# Round-by-round edits to a minibinder on a bacterial STAS domain-containing protein

The target is a STAS domain-containing protein from bacteria, and the binder covers a surface made mostly of helix, edged by strands and loops. The binder is a minibinder of 82 residues.

Target sequence: MLRIQRSSNPGVVFSLSGRIEIEDVTELQRLLSLEAAGQGVALDLQDITLVDRDAVKFLARCEAESIELENCPAYVRQWIAAERNRRSQPMRRTAERGVPRTDQS

Starting binder sequence: GEFELFYDEEEDKINVIVLYEDDKGYELVFPFVVDKKKLKIIEVKEPKGGRGAEEFSEEDRKRILEEAKEVVREFIEELKNQ

Computed backbone of the complex, before any changes:
């Protein structure tokens, strides 16, 4: 379960605690869309315990749109960087069943 | 299930995320750190959950972690061939 707490001083910070799942991404997107254009917005991730792949894609888009991520857990930060930079190619099925070589990486 | 590997290079290390997704779309996330010069895993962080992570037994998590390590070793071997 995700808890969202909004504070303002002077920029807006959404403090997130718990888990970010696809349903939470939808709600966060709505909340962010309600903030005024040009308003400084940040997400505080200090108390986040779990993210899934959809959450990571959302967080990466937030940074691309100049929303700051504060106190981001190291593994989440690393995953976001990989998603944004397109330096990684997903290697599907690298075990004995075969090689996921959809793009010749 | 399927594995996907994501990485981001820093000056001295490569941060690696291995995502496992089973046939139900349930996820496990395994963060690793690879030493860039030695080309060896230098840190295996505690597995993190994703969508439906609670559905994996402890035995499954341990088994899948070992497979994730093999995925990282294959990635490292590909780096050596570049």

On the target, Tyr75, Gln78, Trp79, Ala81, Ala82, Glu83, Asn85 and Arg86 offer a helical face that mixes aromatic, small and charged side chains. Arg53 and Asp54 lie in helix nearby, Arg19, Leu50 and Asp52 sit in loops, and Met91 and Thr94 belong to strands. The starting binder meets this surface with its first three strands and a loop around residues 48 to 54.

Everything said here about structure or binding comes from computation, not from experiment. An edit such as E4A replaces the binder's Glu4 with alanine. Each round edits the parent, meaning the best design so far, and an edit is carried forward only if it is predicted to improve on that parent.

Round 1. The E4A variant is predicted to look like a worse binder than the parent, so Glu4 stays. In strand 1 of the binder, Glu4 forms a salt bridge with the target's Arg53 and rests against its Pro90. The model finds no reliable placement for the alanine version. A likely reason is charge: alanine has none to pair with Arg53.

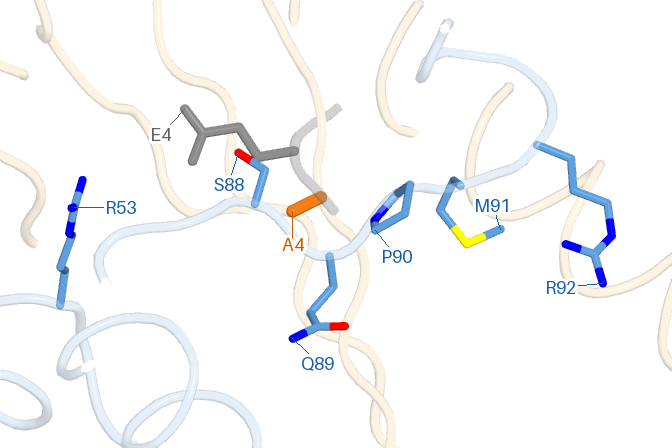
Close-up of E4A, with the old side chain in gray, the new one in orange and target residues, including Arg53 and Pro90, in blue. Dashes in these pictures mark polar contacts in a single prediction; some don't hold up in repeat predictions, and the text doesn't count them.

Round 2. The sequence containing E27M is predicted to bind the target more loosely, and the parent is unchanged. The side chain of binder Glu27, in strand 3, hydrogen-bonds to the backbone of the target's Arg53. With methionine, the modelled complex is too uncertain to read contacts from. Methionine's nonpolar side chain probably cannot replace that hydrogen bond.

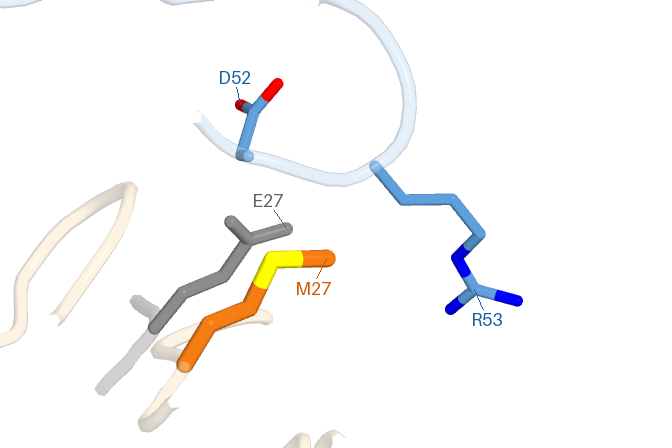
Close-up of E27M beside target residues Asp52 and Arg53.

Round 3. Should Y7H be adopted, the target will, by prediction, be held more weakly; the parent keeps Tyr7. This strand 1 tyrosine lies against the target's Arg87. The histidine version gives no dependable pose, so its own contacts are unknown. Histidine's smaller ring may simply offer less surface to Arg87.

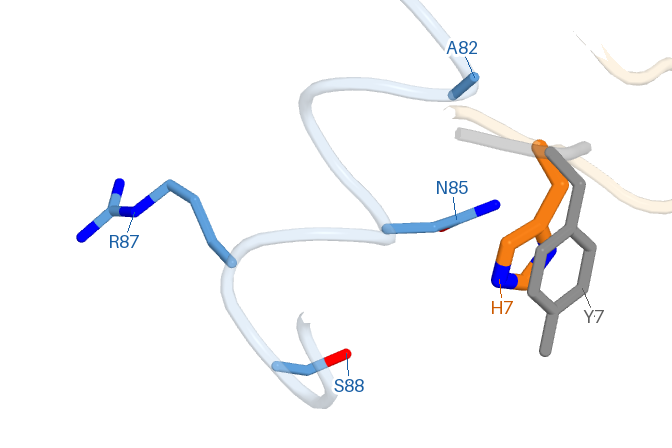
Close-up of Y7H, with target residues Ala82, Asn85, Arg87 and Ser88.

Round 4. Taken on its own, L19E is predicted to disfavor binding, and it is not kept. Binder Leu19, in strand 2, packs against the target's Arg53 and Trp79. The glutamate version cannot be placed with confidence. Glutamate could in principle attract Arg53, but a charged group is probably a poor substitute for a greasy one against Trp79.

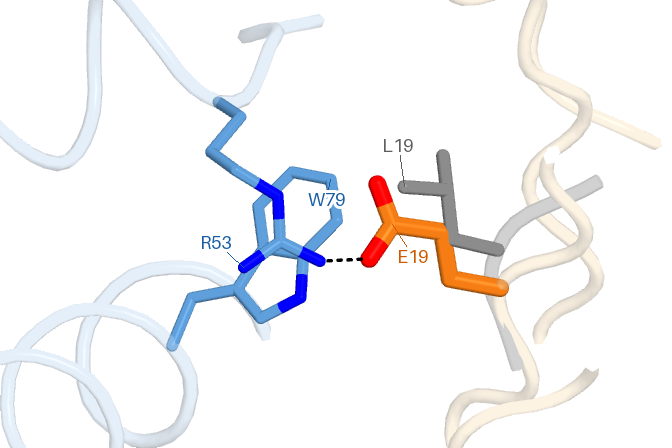
Close-up of L19E facing target residues Arg53 and Trp79.

Round 5. Grafting F6R onto the parent is predicted to leave its grip on the target about the same, so Phe6 remains. In strand 1, Phe6 touches the target's Arg53, Trp79, Glu83 and Ser88. The new arginine makes a salt bridge with Glu83 and also packs on Ala82, but it sits near Arg53, which has the same charge. Elsewhere, binder Lys45 gains a hydrogen bond to Gln78 while binder Leu19 loses Arg53. Attraction to Glu83 and repulsion from Arg53 may roughly cancel.

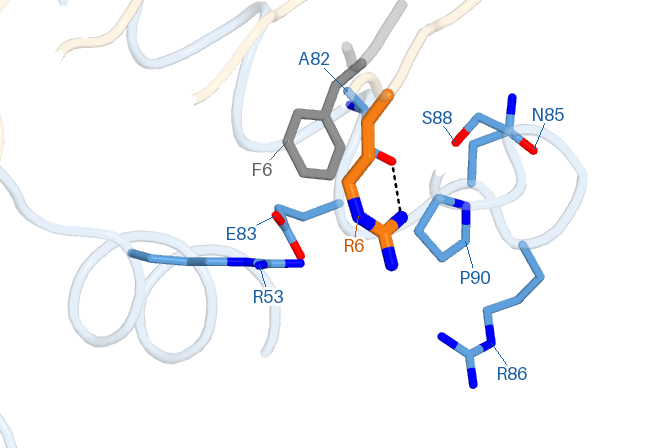
Close-up of F6R, with target residues Arg53, Ala82, Glu83 and Arg86 among those drawn.

Round 6. In the event of F6Y, predicted affinity for the target will probably stay about where it is, and the parent does not change. Tyrosine at binder position 6 still packs on the target's Trp79 and Ser88 but no longer on Arg53 or Glu83. In the model, binder Phe3 picks up Ala95 and binder Glu21 forms a salt bridge with Arg53. Because both side chains are aromatic and similar in size, a small net effect is plausible.

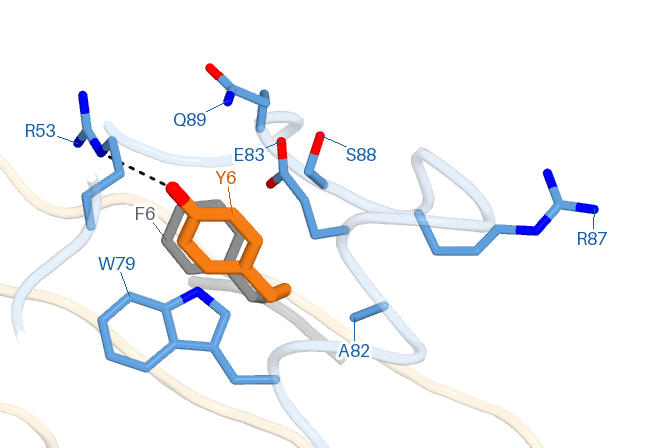
Close-up of F6Y, with target residues Arg53, Trp79, Glu83 and Ser88 among those drawn.

Round 7. The G1E variant is predicted to look like neither a better nor a worse binder than the parent, and Gly1 stays. At the binder's leading end, Gly1 makes only slight contact with the target's Arg93. In the edited model, the backbone of residue 1 hydrogen-bonds to Thr94, while binder Glu4 loses its contact with Pro90. The new bond does not involve the glutamate side chain, so the added charge has no visible partner.

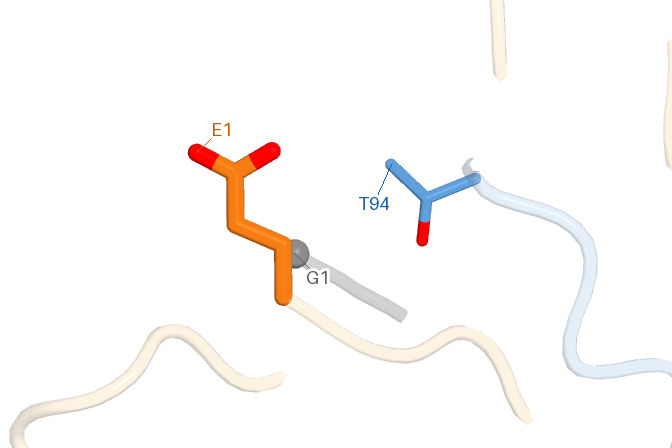
Close-up of G1E beside target residue Thr94.

Round 8. The sequence containing D8I is predicted to bind the target more loosely, so Asp8 is retained. This strand 1 aspartate packs on the target's Ala81. No trustworthy pose emerges for isoleucine. The contacts do not explain the result, since a greasy side chain might have been expected to suit an alanine.

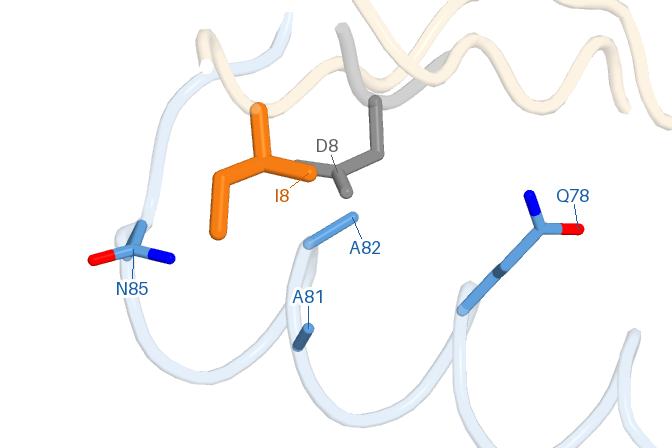
Close-up of D8I, with target residues Gln78, Ala81, Ala82 and Asn85.

Round 9. Should I17A be adopted, the target is predicted to be held more weakly, and the edit is dropped. Binder Ile17, in strand 2, packs on the target's Tyr75 and Trp79. The position of the alanine variant is not modelled with confidence. Alanine is much smaller, so it probably covers less of these two aromatic rings.

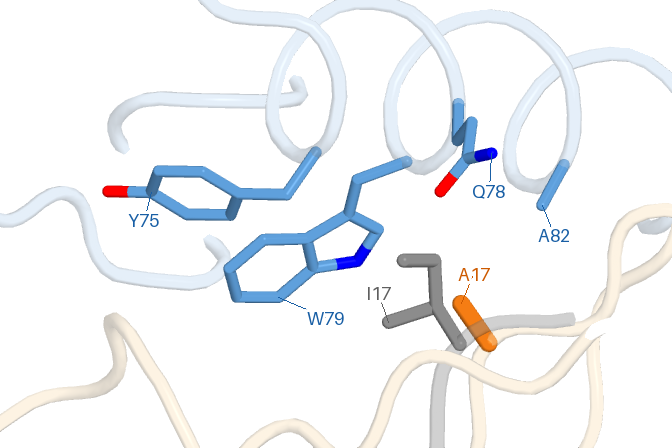
Close-up of I17A, with target residues Tyr75, Gln78, Trp79 and Ala82.

Round 10. Taken on its own, F6M is predicted to favor binding, and it is carried forward as part of the new parent. Phe6 packs on the target's Arg53, Trp79, Glu83 and Ser88; Met6 packs on Ala82, Glu83 and Arg86 instead. The model also loses three contacts elsewhere: binder Glu2 with Arg92, Glu4 with Pro90, and Asn15 with Gln78. Methionine is nonpolar yet slimmer than an aromatic ring, which may suit the space beside Ala82.

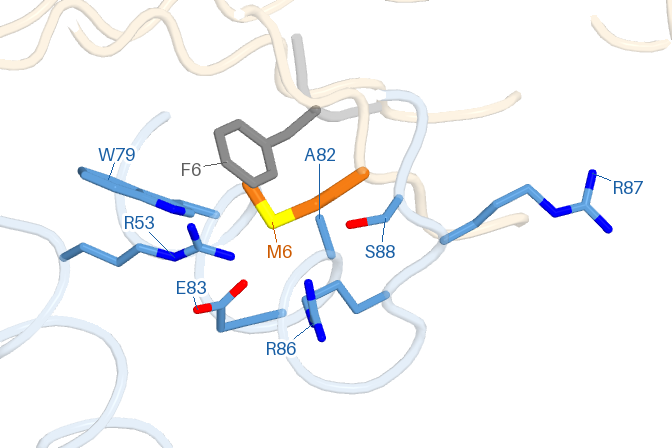
Close-up of F6M, with target residues Trp79, Ala82, Glu83 and Arg86 among those drawn.

Round 11. Grafting E54Y onto the parent is predicted to leave its grip on the target about the same, so Glu54 stays. In the binder's loop, Glu54 forms a salt bridge with the target's Arg19. Tyrosine hydrogen-bonds to Arg19 instead and packs on both it and Leu50. The whole pose shifts, and binder Met6 loses Ala82. One polar link to Arg19 replaces another, which may be why little changes.

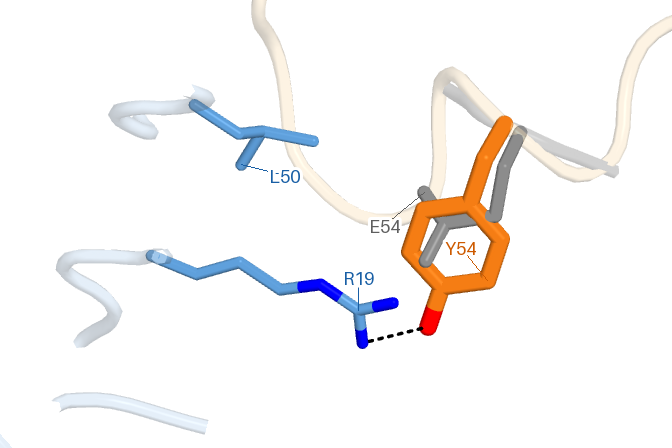
Close-up of E54Y, with the old binder laid onto the new pose and target residues Arg19 and Leu50 drawn.

Round 12. In the event of R51L, predicted affinity for the target will probably decrease, and Arg51 is kept. This loop arginine packs on the target's Asp52, which leucine hardly reaches. The edited model does gain contacts from binder Leu5 to Met91, Asn15 to Gln78 and Pro31 to Tyr75, yet these do not rescue the ranking. Leucine probably fails here because it has no positive charge to offer Asp52.

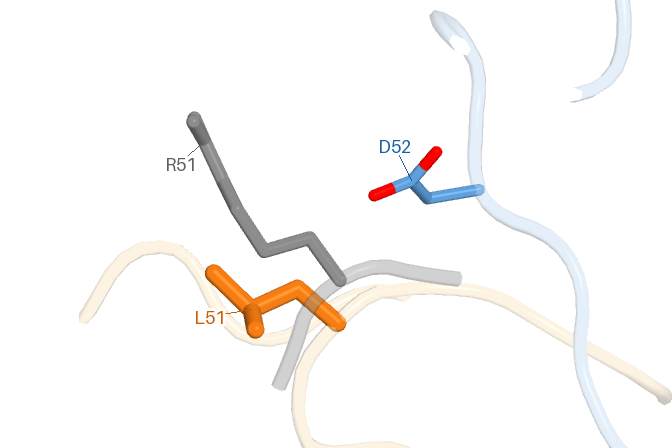
Close-up of R51L beside target residue Asp52.

Round 13. The V29P variant is predicted to look like a far better binder than the parent, and it joins F6M in the new parent. In strand 3 of the binder, valine and proline both pack on the target's Trp79, so the direct contact is little changed. The pose shifts, however: binder Leu19 now packs on Trp79, and the backbones of binder Gly50 and target Val51 hydrogen-bond. Proline's rigidity may help to hold this arrangement, though the contacts alone do not prove it.

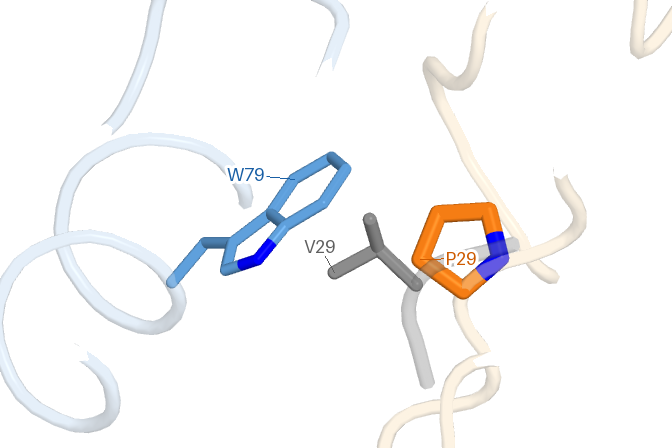
Close-up of V29P against target residue Trp79.

Round 14. The sequence containing E2Q is predicted to bind the target with essentially unchanged tightness, and Glu2 stays. In this parent, Glu2 in strand 1 has no steady contact with the target, and neither does the glutamine that replaces it. The pose moves somewhat. Removing a charge that has no steady partner would be expected to matter little.

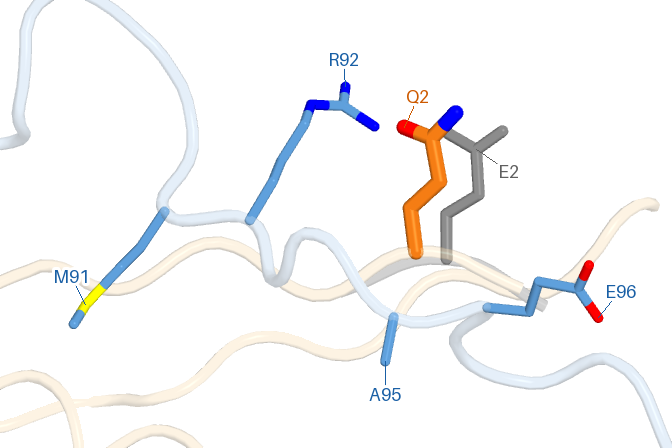
Close-up of E2Q, with target residues Met91, Arg92, Ala95 and Glu96.

Round 15. Should P29A be adopted, the target is predicted to be held far more weakly, so Pro29 remains. Alanine still packs on the target's Trp79. Binder Glu4 even gains a hydrogen bond and packing with Ser88, and the backbone of binder Leu5 bonds to that of Gln89, while binder Arg51 loses Asp52. Alanine is smaller and more flexible than proline, which may matter more than the contacts gained.

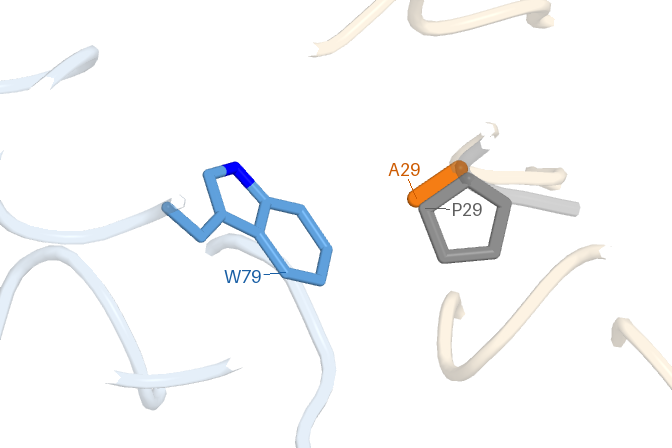
Close-up of P29A against target residue Trp79.

Round 16. Taken on its own, V44A is predicted to favor binding, and it is carried forward alongside F6M and V29P. Position 44, in strand 4 of the binder, has no steady contact with the target before or after the edit. The model even loses contacts elsewhere: binder Tyr7 with Arg87, Lys45 with Gln78, and Glu74 with Arg92. Nothing at the interface accounts for the gain; an effect within the binder itself is possible but not shown.

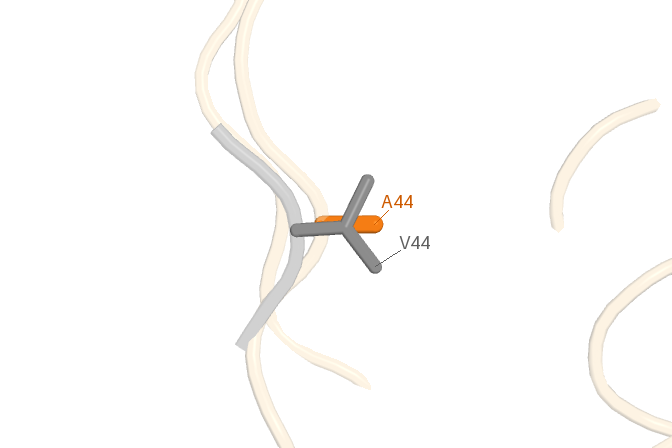
Close-up of V44A, where no target residue is close enough to be drawn.

Round 17. Grafting R51L onto the parent is predicted to loosen its grip on the target severely, and Arg51 stays. The edit is the one from Round 12, now in a changed background. Arg51 again packs on the target's Asp52, but this time the leucine version has no pose worth trusting. Loss of the positive charge facing Asp52 remains the simplest explanation.

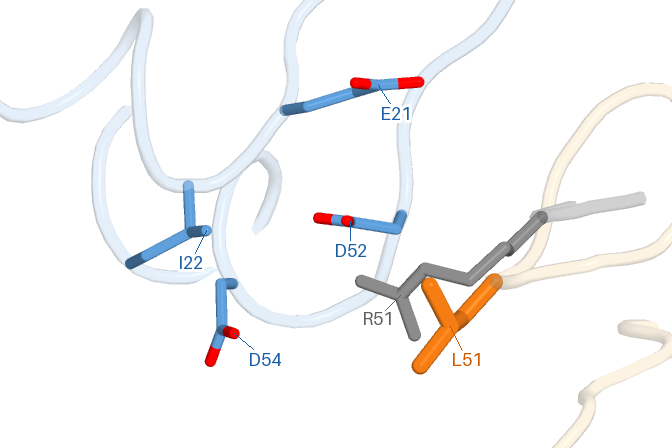
Close-up of R51L, with target residues Glu21, Ile22, Asp52 and Asp54.

Round 18. In the event of E54W, predicted affinity for the target will probably decrease, and Glu54 is kept. Its salt bridge with the target's Arg19 gives way to tryptophan packing on Arg19 and Leu50, and binder Met6 loses Trp79. Unlike the tyrosine of Round 11, tryptophan shows no polar link to Arg19, which may explain the difference.

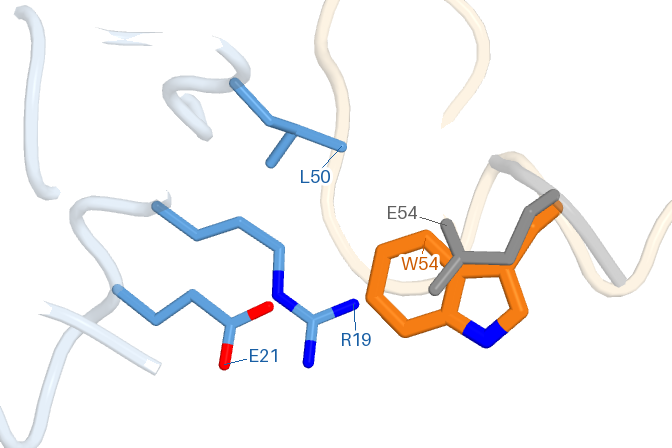
Close-up of E54W, with target residues Arg19, Glu21 and Leu50.

The best design overall is therefore the parent from Round 16, which carries F6M, V29P and V44A. It is predicted to bind far better than the starting design, and its modelled interface is confident.

Final binder sequence: GEFELMYDEEEDKINVIVLYEDDKGYELPFPFVVDKKKLKIIEAKEPKGGRGAEEFSEEDRKRILEEAKEVVREFIEELKNQ

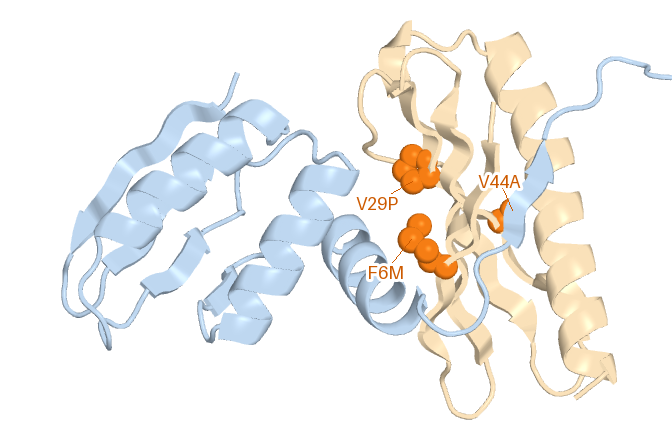
The whole final complex, with the target in pale blue, the binder in pale orange and the side chains that differ from the start as orange spheres.

What does this target want from a binder? The predictions favor a greasy center around the target's Trp79, with charged contacts around it. At the center, binder positions 17 and 19 call for sizeable nonpolar side chains: shrinking Ile17 or charging Leu19 is predicted to hurt. Position 6 favors methionine, while phenylalanine, tyrosine and arginine there rank lower and close to one another. Position 29 favors proline over valine, and valine's replacement by proline brings the largest predicted gain. Alanine at 29 is a poor choice even though it still touches Trp79, so contact alone is not a sufficient guide.

Around the center, the predictions favor acids at binder positions 4 and 27, where both engage the target's Arg53, and arginine at 51, facing Asp52. Leucine at 51 fares badly in two different parents. Position 54 wants a polar partner for Arg19: glutamate and tyrosine rank alike, and tryptophan falls behind. Tyrosine at 7 and aspartate at 8 are also worth keeping, though each was tested against only one alternative, and the reason for the aspartate is unclear.

Positions 1 and 2 tolerate the changes tried, so they offer little leverage. Alanine at 44 is favored without touching the target, a reminder that helpful edits can lie outside the interface. The main things to avoid are removing charges that face Arg53 or Asp52, placing a charge at position 19, and trimming the side chains that cover Trp79.